Minibinder variants against the toxin RelE

A lysine on a helix of the toxin RelE from Verrucomicrobiota stood out at this site: a 66-residue minibinder met it with backbone hydrogen bonds, a serine and hydrophobic side chains. All structures and binding effects described here were inferred by computation, and none was observed experimentally.

Target sequence: MRIIKNNRLQELAARHPTCIPAVKQWKRNITRNTFTDLVSLRKLFPHADQVAVKSRKTVTVFNLGNHYRLVTAIHYNRAQAFILRLLTHAEYDKNSWKNEL

Starting binder: SREERVARRFIRAARRGKVGVIGALLSSGLDARATVRVLRSAARRNPALRDMRRDFALGYRRSLRQ

A model of the two together, with the target as the first chain:
């Protein structure tokens, strides 16, 4: 699966430098595999969560360790992953980010 | 070696600042343990990489404790 706006991932990771090893492992797993749906994705990422946001789009949230969440848009039919947000666990739990997407 | 090539990439990327080094880290293809070794080696030759080495190594250790 291809990462879209990879420079955004680098910029977001710069704000959270201790997250970079988890981001690197996530990127490795995404780019080395193909996924057809959430079920196939969850075989590699068991905690991946599909969430509806204000725009009525569906986003996919990955755990990056215990402290971070990566919010993406996955287009399975095009094998594309768009980088939207990198949140702390606390920011994710507030749910305010859902109103911005 | 692949690790030497990656170390030189980290050193060159440091000229572009932190985001440049992060880009090189994410694109290298090395696993996290190998990345820590290479980043330590590069930081000896370019002190601008010391903070990145420390933060990456700390994040890696935290990921092992999950």
């Amino acid at each position: 699966m291809r990462i879209i706006k990879n420079n955004r991932l680098q910029e977001l990771a710069a704000r959270h430098p201790t997250c970079i090893p988890a981001v690197k492992q996530w990127k490795r797993n995404i780019t080395r595999n193909t996924f057809t749906d959430l079920v196939s994705l969850r075989k590699l990422f068991p905690h991946a969560d599909q969430v509806a946001v204000k725009s009525r789009k569906t986003v996919t949230v990955f755990n990056l360790g215990n402290h971070y969440r990566l919010v993406t848009a996955i287009h399975y039919n095009r094998a594309q992953a768009f980088i939207l947000r990198l949140l702390t666990h606390a920011e994710y739990d507030k749910n305010s980010w859902k109103n911005e997407l | 070696s692949r690790e030497e090539r990656v170390a030189r990439r980290f050193i060159r990327a440091a000229r572009r600042g932190k985001v440049g080094v992060i880009g090189a880290l994410l694109s290298s293809g090395l696993d996290a343990r190998a990345t820590v070794r290479v980043l330590r080696s590069a930081a000896r030759r370019n002190p601008a990489l010391r903070d990145m080495r420390r933060d990456f190594a700390l994040g890696y250790r935290r990921s092992l404790r999950q």

That lysine was target K24. In the starting model, binder helix 2 ran from target Q10 and A14 past I20 to K24 and K27, and the following loop reached target K24 and R28. Binder helix 4 lay over target P17, T18, I20, P21 and K24, while the binder's last residue touched target G65 and N66. Each round mutated the parent, meaning the best design up to that point, and was compared with it. Residues belong to the binder unless marked as the target's.

1. I to V at position 22 scored far below the parent. The isoleucine, in helix 2, had rested against target Q10, A13, A14 and I20, whereas the valine variant could not be placed reliably on the target. Valine is shorter by one carbon, so this particular parent may have had little packing to spare. The mutation was dropped.

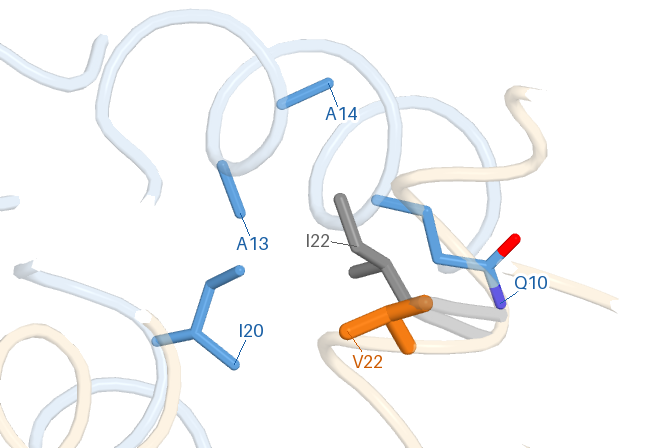
I to V at position 22 is overlaid on the parent's pose, with the old side chain gray, the new one orange, and target Q10, A13, A14 and I20 blue. These views use one predicted model apiece and draw its polar contacts as dashes; some don't hold up in repeat predictions, and the text doesn't count them.

2. D to R at position 55 was predicted to stabilize the complex, and the variant became the parent. Both side chains lay against target P17 from helix 4. Elsewhere, T35 gained contact with target K24 and M52 with target I20, while K18 left target P17. Proline has no charge to pair with, so any benefit of reversing the charge was probably indirect, perhaps through the seating of helix 4.

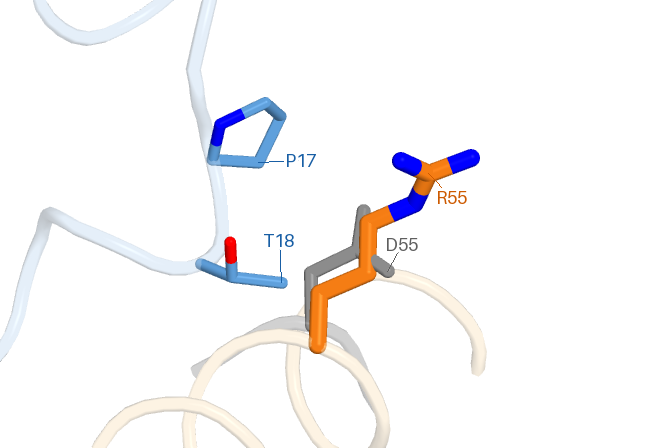
D to R at position 55 is shown beside target P17 and T18.

3. L to I at position 25 and R to K at position 55 together scored far above the parent, and both were carried forward. Position 25, in helix 2, kept its backbone hydrogen bond to target K24, and position 55 stayed on target P17. Relative to the parent, V19 gained packing against target Q10 and L26 against target L9, while T35 drew back from target K24. Helix 2 may have settled more closely, but neither mutation could be credited alone.

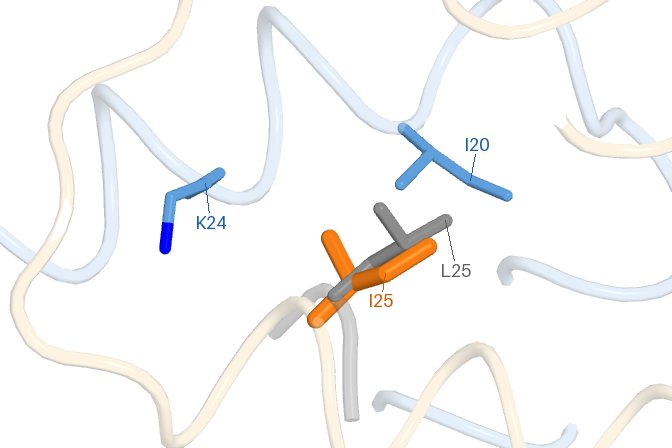
L to I at position 25 is shown with target I20 and K24.

4. I to T at position 25 was computed to be highly unfavorable and was not kept. The isoleucine had bonded to target K24 through its backbone, which threonine could also do, yet no dependable binding mode emerged. This suggested a structural job for the hydrophobic side chain, such as holding helix 2 in place, that a smaller, polar one could not fill.

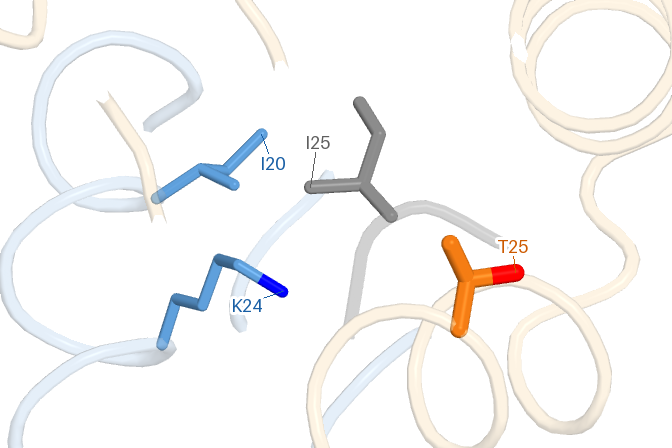
I to T at position 25 is laid onto the parent's pose near target I20 and K24.

5. M to Y at position 52 was predicted to destabilize the complex greatly, so methionine stayed. In helix 4 it had leaned on target I20, whereas tyrosine found no consistent partner on the target. F56 gained contact with target K24, but V19 lost target Q10 and L26 lost target L9. A rigid ring probably fitted less well than the flexible methionine, with effects reaching helix 2.

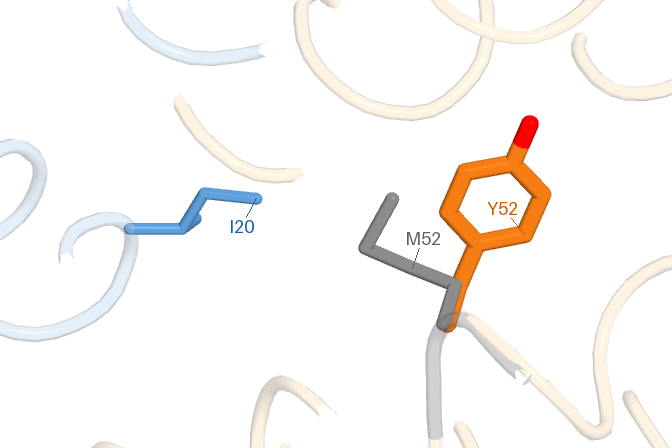
M to Y at position 52 is shown next to target I20.

6. With L to D at position 30, the design scored far below the parent and was set aside. The leucine, in the loop after helix 2, had made a backbone hydrogen bond to target K24. An acid might seem suited to this basic area, but the variant's placement became uncertain. The leucine side chain may have anchored the loop so that its backbone faced the lysine.

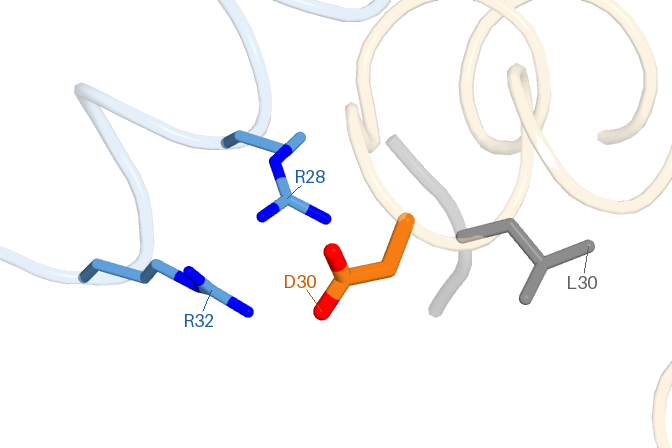
L to D at position 30 is overlaid on the parent's pose with target R28 and R32.

7. L to E at position 26 was computed to be strongly unfavorable, and the parent was retained. From helix 2, the leucine had nestled against target L9, V23 and K24. With glutamate there was no trustworthy model of the complex. A likely reason was the cost of taking a charged group out of water and setting it on a largely hydrophobic patch.

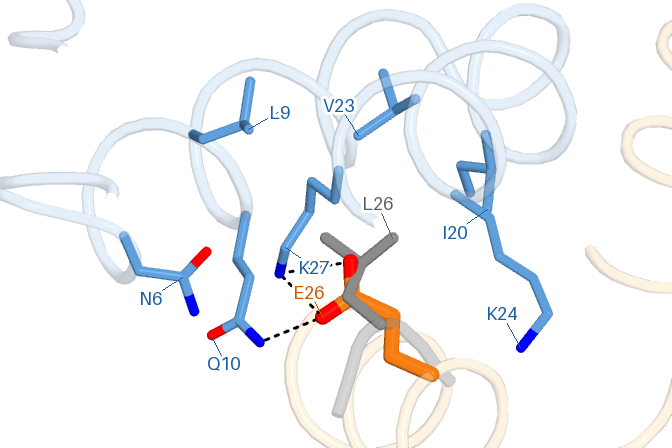
L to E at position 26 is shown among target residues including L9, V23, K24 and K27.

8. T to D at position 35, combined with F to W at position 56, scored far below the parent, and neither was kept. T35, in helix 3, had only grazed target K24, while F56, in helix 4, had covered target I20 and P21. The variant had no well-defined position on the target. The larger ring, the new charge or both could have been responsible.

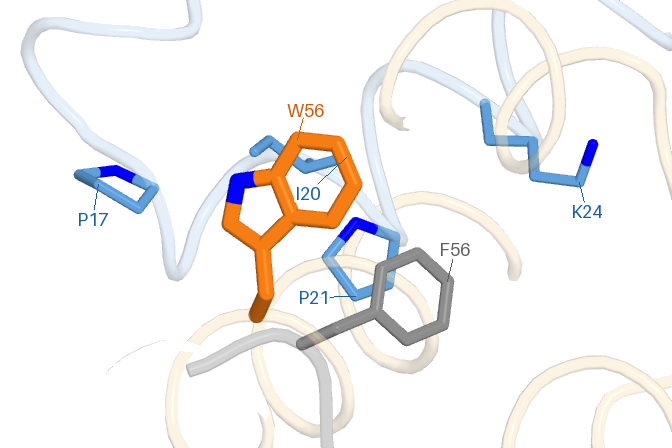
F to W at position 56 is laid onto the parent's pose beside target P17, I20, P21 and K24.

9. D to F at position 31 was predicted to destabilize the complex severely and was discarded. This loop aspartate had been only marginally in contact with target K24 and R28, yet the phenylalanine variant could not be positioned with confidence. The short acid may have shaped the loop while complementing those positive charges from a distance.

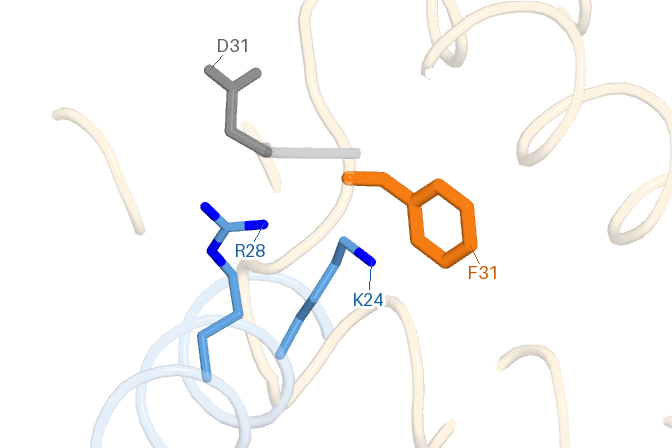
D to F at position 31 is overlaid on the parent's pose with target K24 and R28.

10. D to E at position 31 also scored far below the parent, which stood. Glutamate preserved the charge that had lain near target K24 and R28 and added only a methylene group, but the binding mode was again unresolved. Charge alone therefore seemed insufficient, pointing to aspartate's length and geometry.

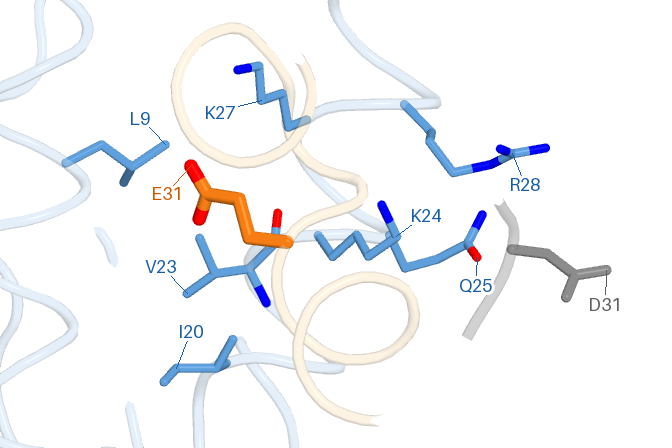
D to E at position 31 is laid onto the parent's pose with target residues including K24, K27 and R28.

11. D to Y at position 31 was computed to be very unfavorable, so aspartate remained. Its light touch on target K24 and R28 gave way to an unreliable placement, despite tyrosine's ability to form hydrogen bonds. All three replacements were larger than aspartate, consistent with a loop that needed a compact residue, although the target contacts did not establish this.

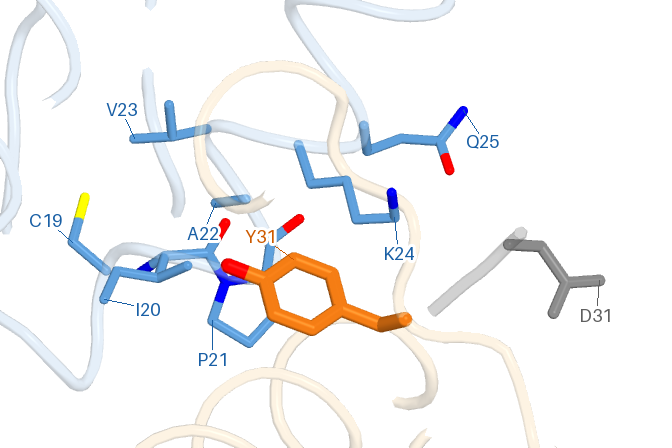
D to Y at position 31 is set on the parent's pose beside the target stretch from C19 to Q25.

12. R to L at position 16 scored about level with the parent and was not adopted. Neither residue, in helix 1, made lasting contact with the target. Exchanging a charged side chain for a hydrophobic one probably mattered little because the position lay outside the interface.

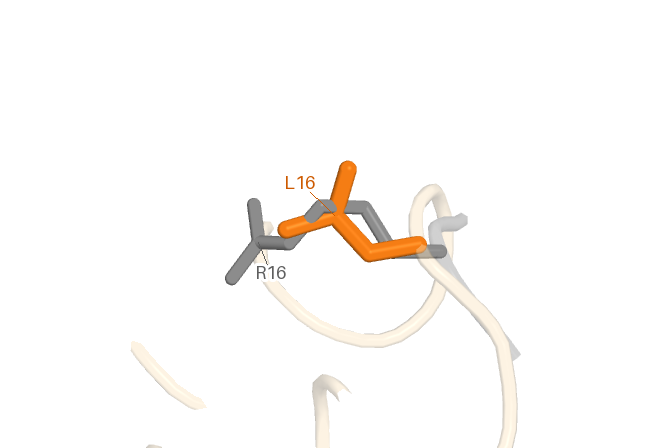
R to L at position 16 is shown with no target residue close enough to draw.

13. G to Y at position 59 and R to S at position 62 were together predicted to destabilize the complex greatly, and both were dropped. In helix 4, G59 had skimmed target T18 and P21, and R62 had skimmed target T18. The tyrosine pressed against target P21, A22 and Q25, while the serine held no contact. T35 regained target K24, but K18 lost its hydrogen bond and packing with target A14, and V19 left target Q10. The new bulk may have tilted helix 2 away, though the two mutations were not separated.

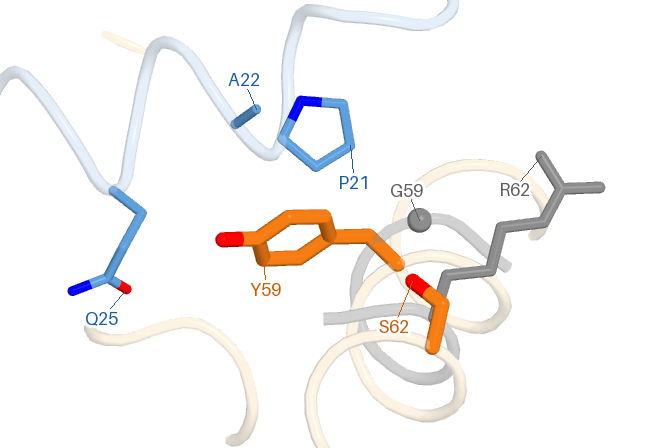
G to Y at position 59 and R to S at position 62 are shown with target P21, A22 and Q25, the parent laid onto the new pose.

14. I to N at position 25 scored far below the parent, and isoleucine was kept. Where the parent had a backbone hydrogen bond to target K24, the variant gave no credible arrangement of the two chains. As with threonine, a polar side chain seemed unable to provide the support that leucine or isoleucine gave this part of helix 2.

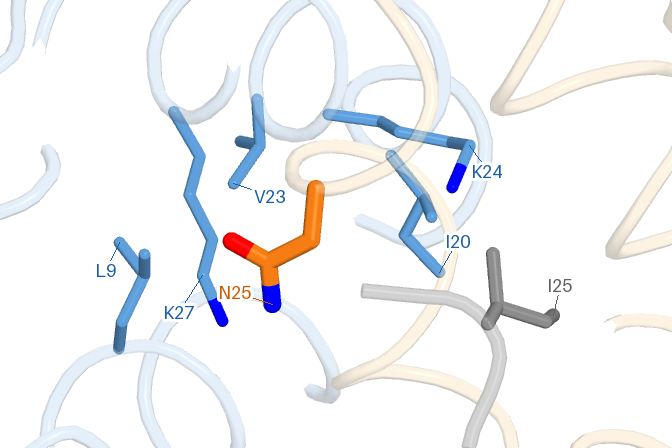
I to N at position 25 is overlaid on the parent's pose with target L9, I20, V23, K24 and K27.

15. I to V at position 22 was computed to be favorable, giving a new parent. Valine kept the packing against target Q10, A14 and I20 and gave up target A13, which did not by itself explain the gain. The same mutation had scored far below its parent in round 1, before the changes at positions 25 and 55. Those changes may have secured or shifted helix 2 enough for the smaller side chain to fit better.

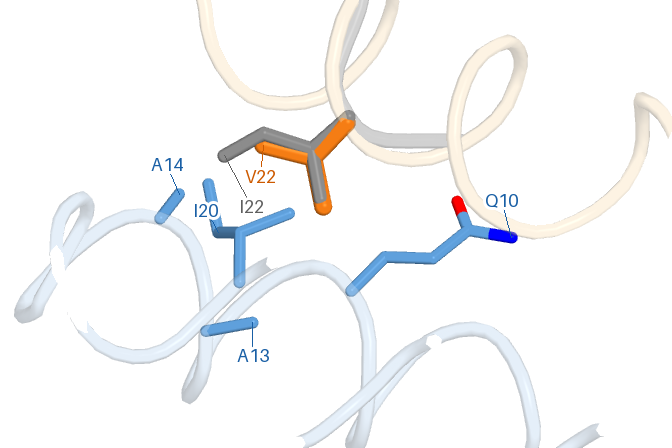
I to V at position 22 is shown against target Q10, A13, A14 and I20.

16. S to W at position 28 was predicted to destabilize the complex strongly and was rejected. The serine, at the end of helix 2, had formed a hydrogen bond with target K24, and the tryptophan variant had no reliable pose. The large ring removed the hydroxyl and probably crowded the place where the lysine met the binder's backbone.

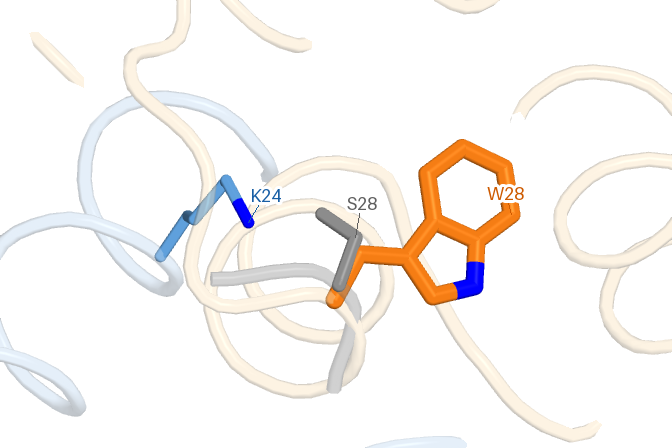
S to W at position 28 is laid onto the parent's pose beside target K24.

17. K to W at position 18, paired with L to E at position 26, scored far below the parent, and neither was carried forward. In helix 2, tryptophan lay on target A14 and P17 but lacked the lysine's hydrogen bond to the backbone of target A14. Glutamate traded leucine's packing on target L9, V23 and K24 for a hydrogen bond to target Q10, plus packing and a salt bridge with target K27. V22 picked up target A13, and S28 lost its bond to target K24. The new polar contacts apparently did not repay the losses. Round 7 suggested that glutamate could account for the drop, leaving tryptophan's share unknown.

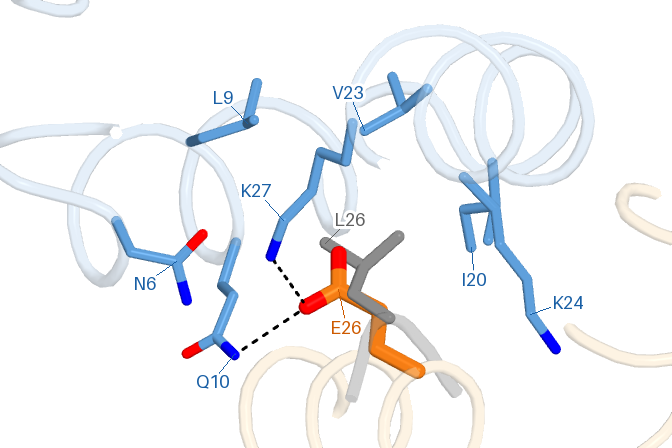
L to E at position 26 is shown with target residues including L9, Q10, V23, K24 and K27.

18. S to Y at position 28 was computed to be highly unfavorable, and serine stayed. The serine had bonded to target K24, but the tyrosine variant could not be confidently seated. Tyrosine carries its hydroxyl much farther from the backbone, so this result and the tryptophan one both suggested a site with little room.

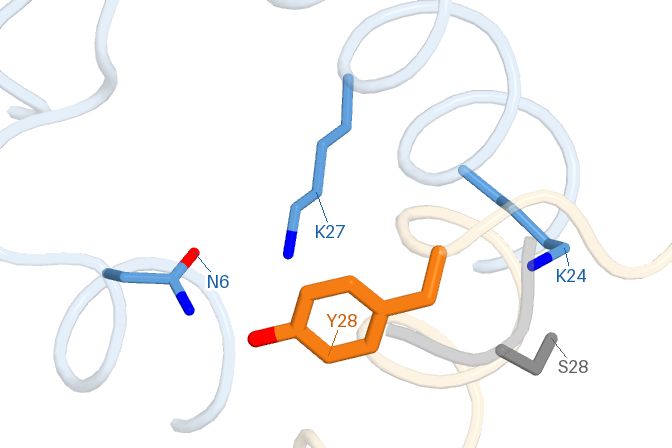
S to Y at position 28 is overlaid on the parent's pose with target N6, K24 and K27.

The best design overall came from round 15. It differed from the start by I to V at position 22, L to I at position 25 and D to K at position 55. It scored far above the start, and its interface was predicted with confidence.

Final binder: SREERVARRFIRAARRGKVGVVGAILSSGLDARATVRVLRSAARRNPALRDMRRKFALGYRRSLRQ

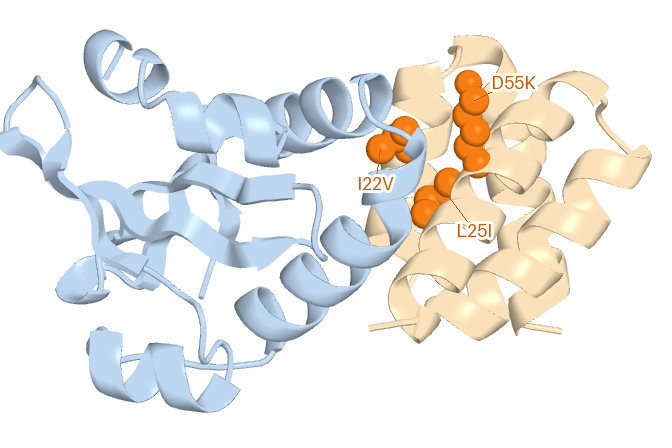
The whole final complex is shown with the target pale blue, the binder pale orange and the side chains that differ from the start as orange spheres.

For this target, the predictions favored a binder that surrounded target K24 with hydrogen bonds from a small serine at position 28 and the backbone at positions 25 and 30. They also favored hydrophobic side chains at 25 and 30 and aspartate at 31, probably to hold that arrangement in shape. Along helix 2, the best model had leucine at 26 on target L9, V23 and K24, valine at 19 on target Q10 and E11, and lysine at 18 bonded to the backbone of target A14. A branched hydrophobic residue at 22 covered target Q10, A14 and I20, with valine preferred only in the design carrying I25 and K55.

On helix 4, flexible methionine at 52 suited target I20, and a long basic residue at 55 was preferred to aspartate beside target P17. F56, L58 and Y60 completed the packing over target T18, I20 and P21, though none was varied alone. The predictions argued against polar or acidic residues at 25, 26 and 30, aromatic rings at 28, 31 and 52, and even glutamate at 31. They also disfavored variants that gained new contacts while giving up the hydrogen bonds to target A14 or K24.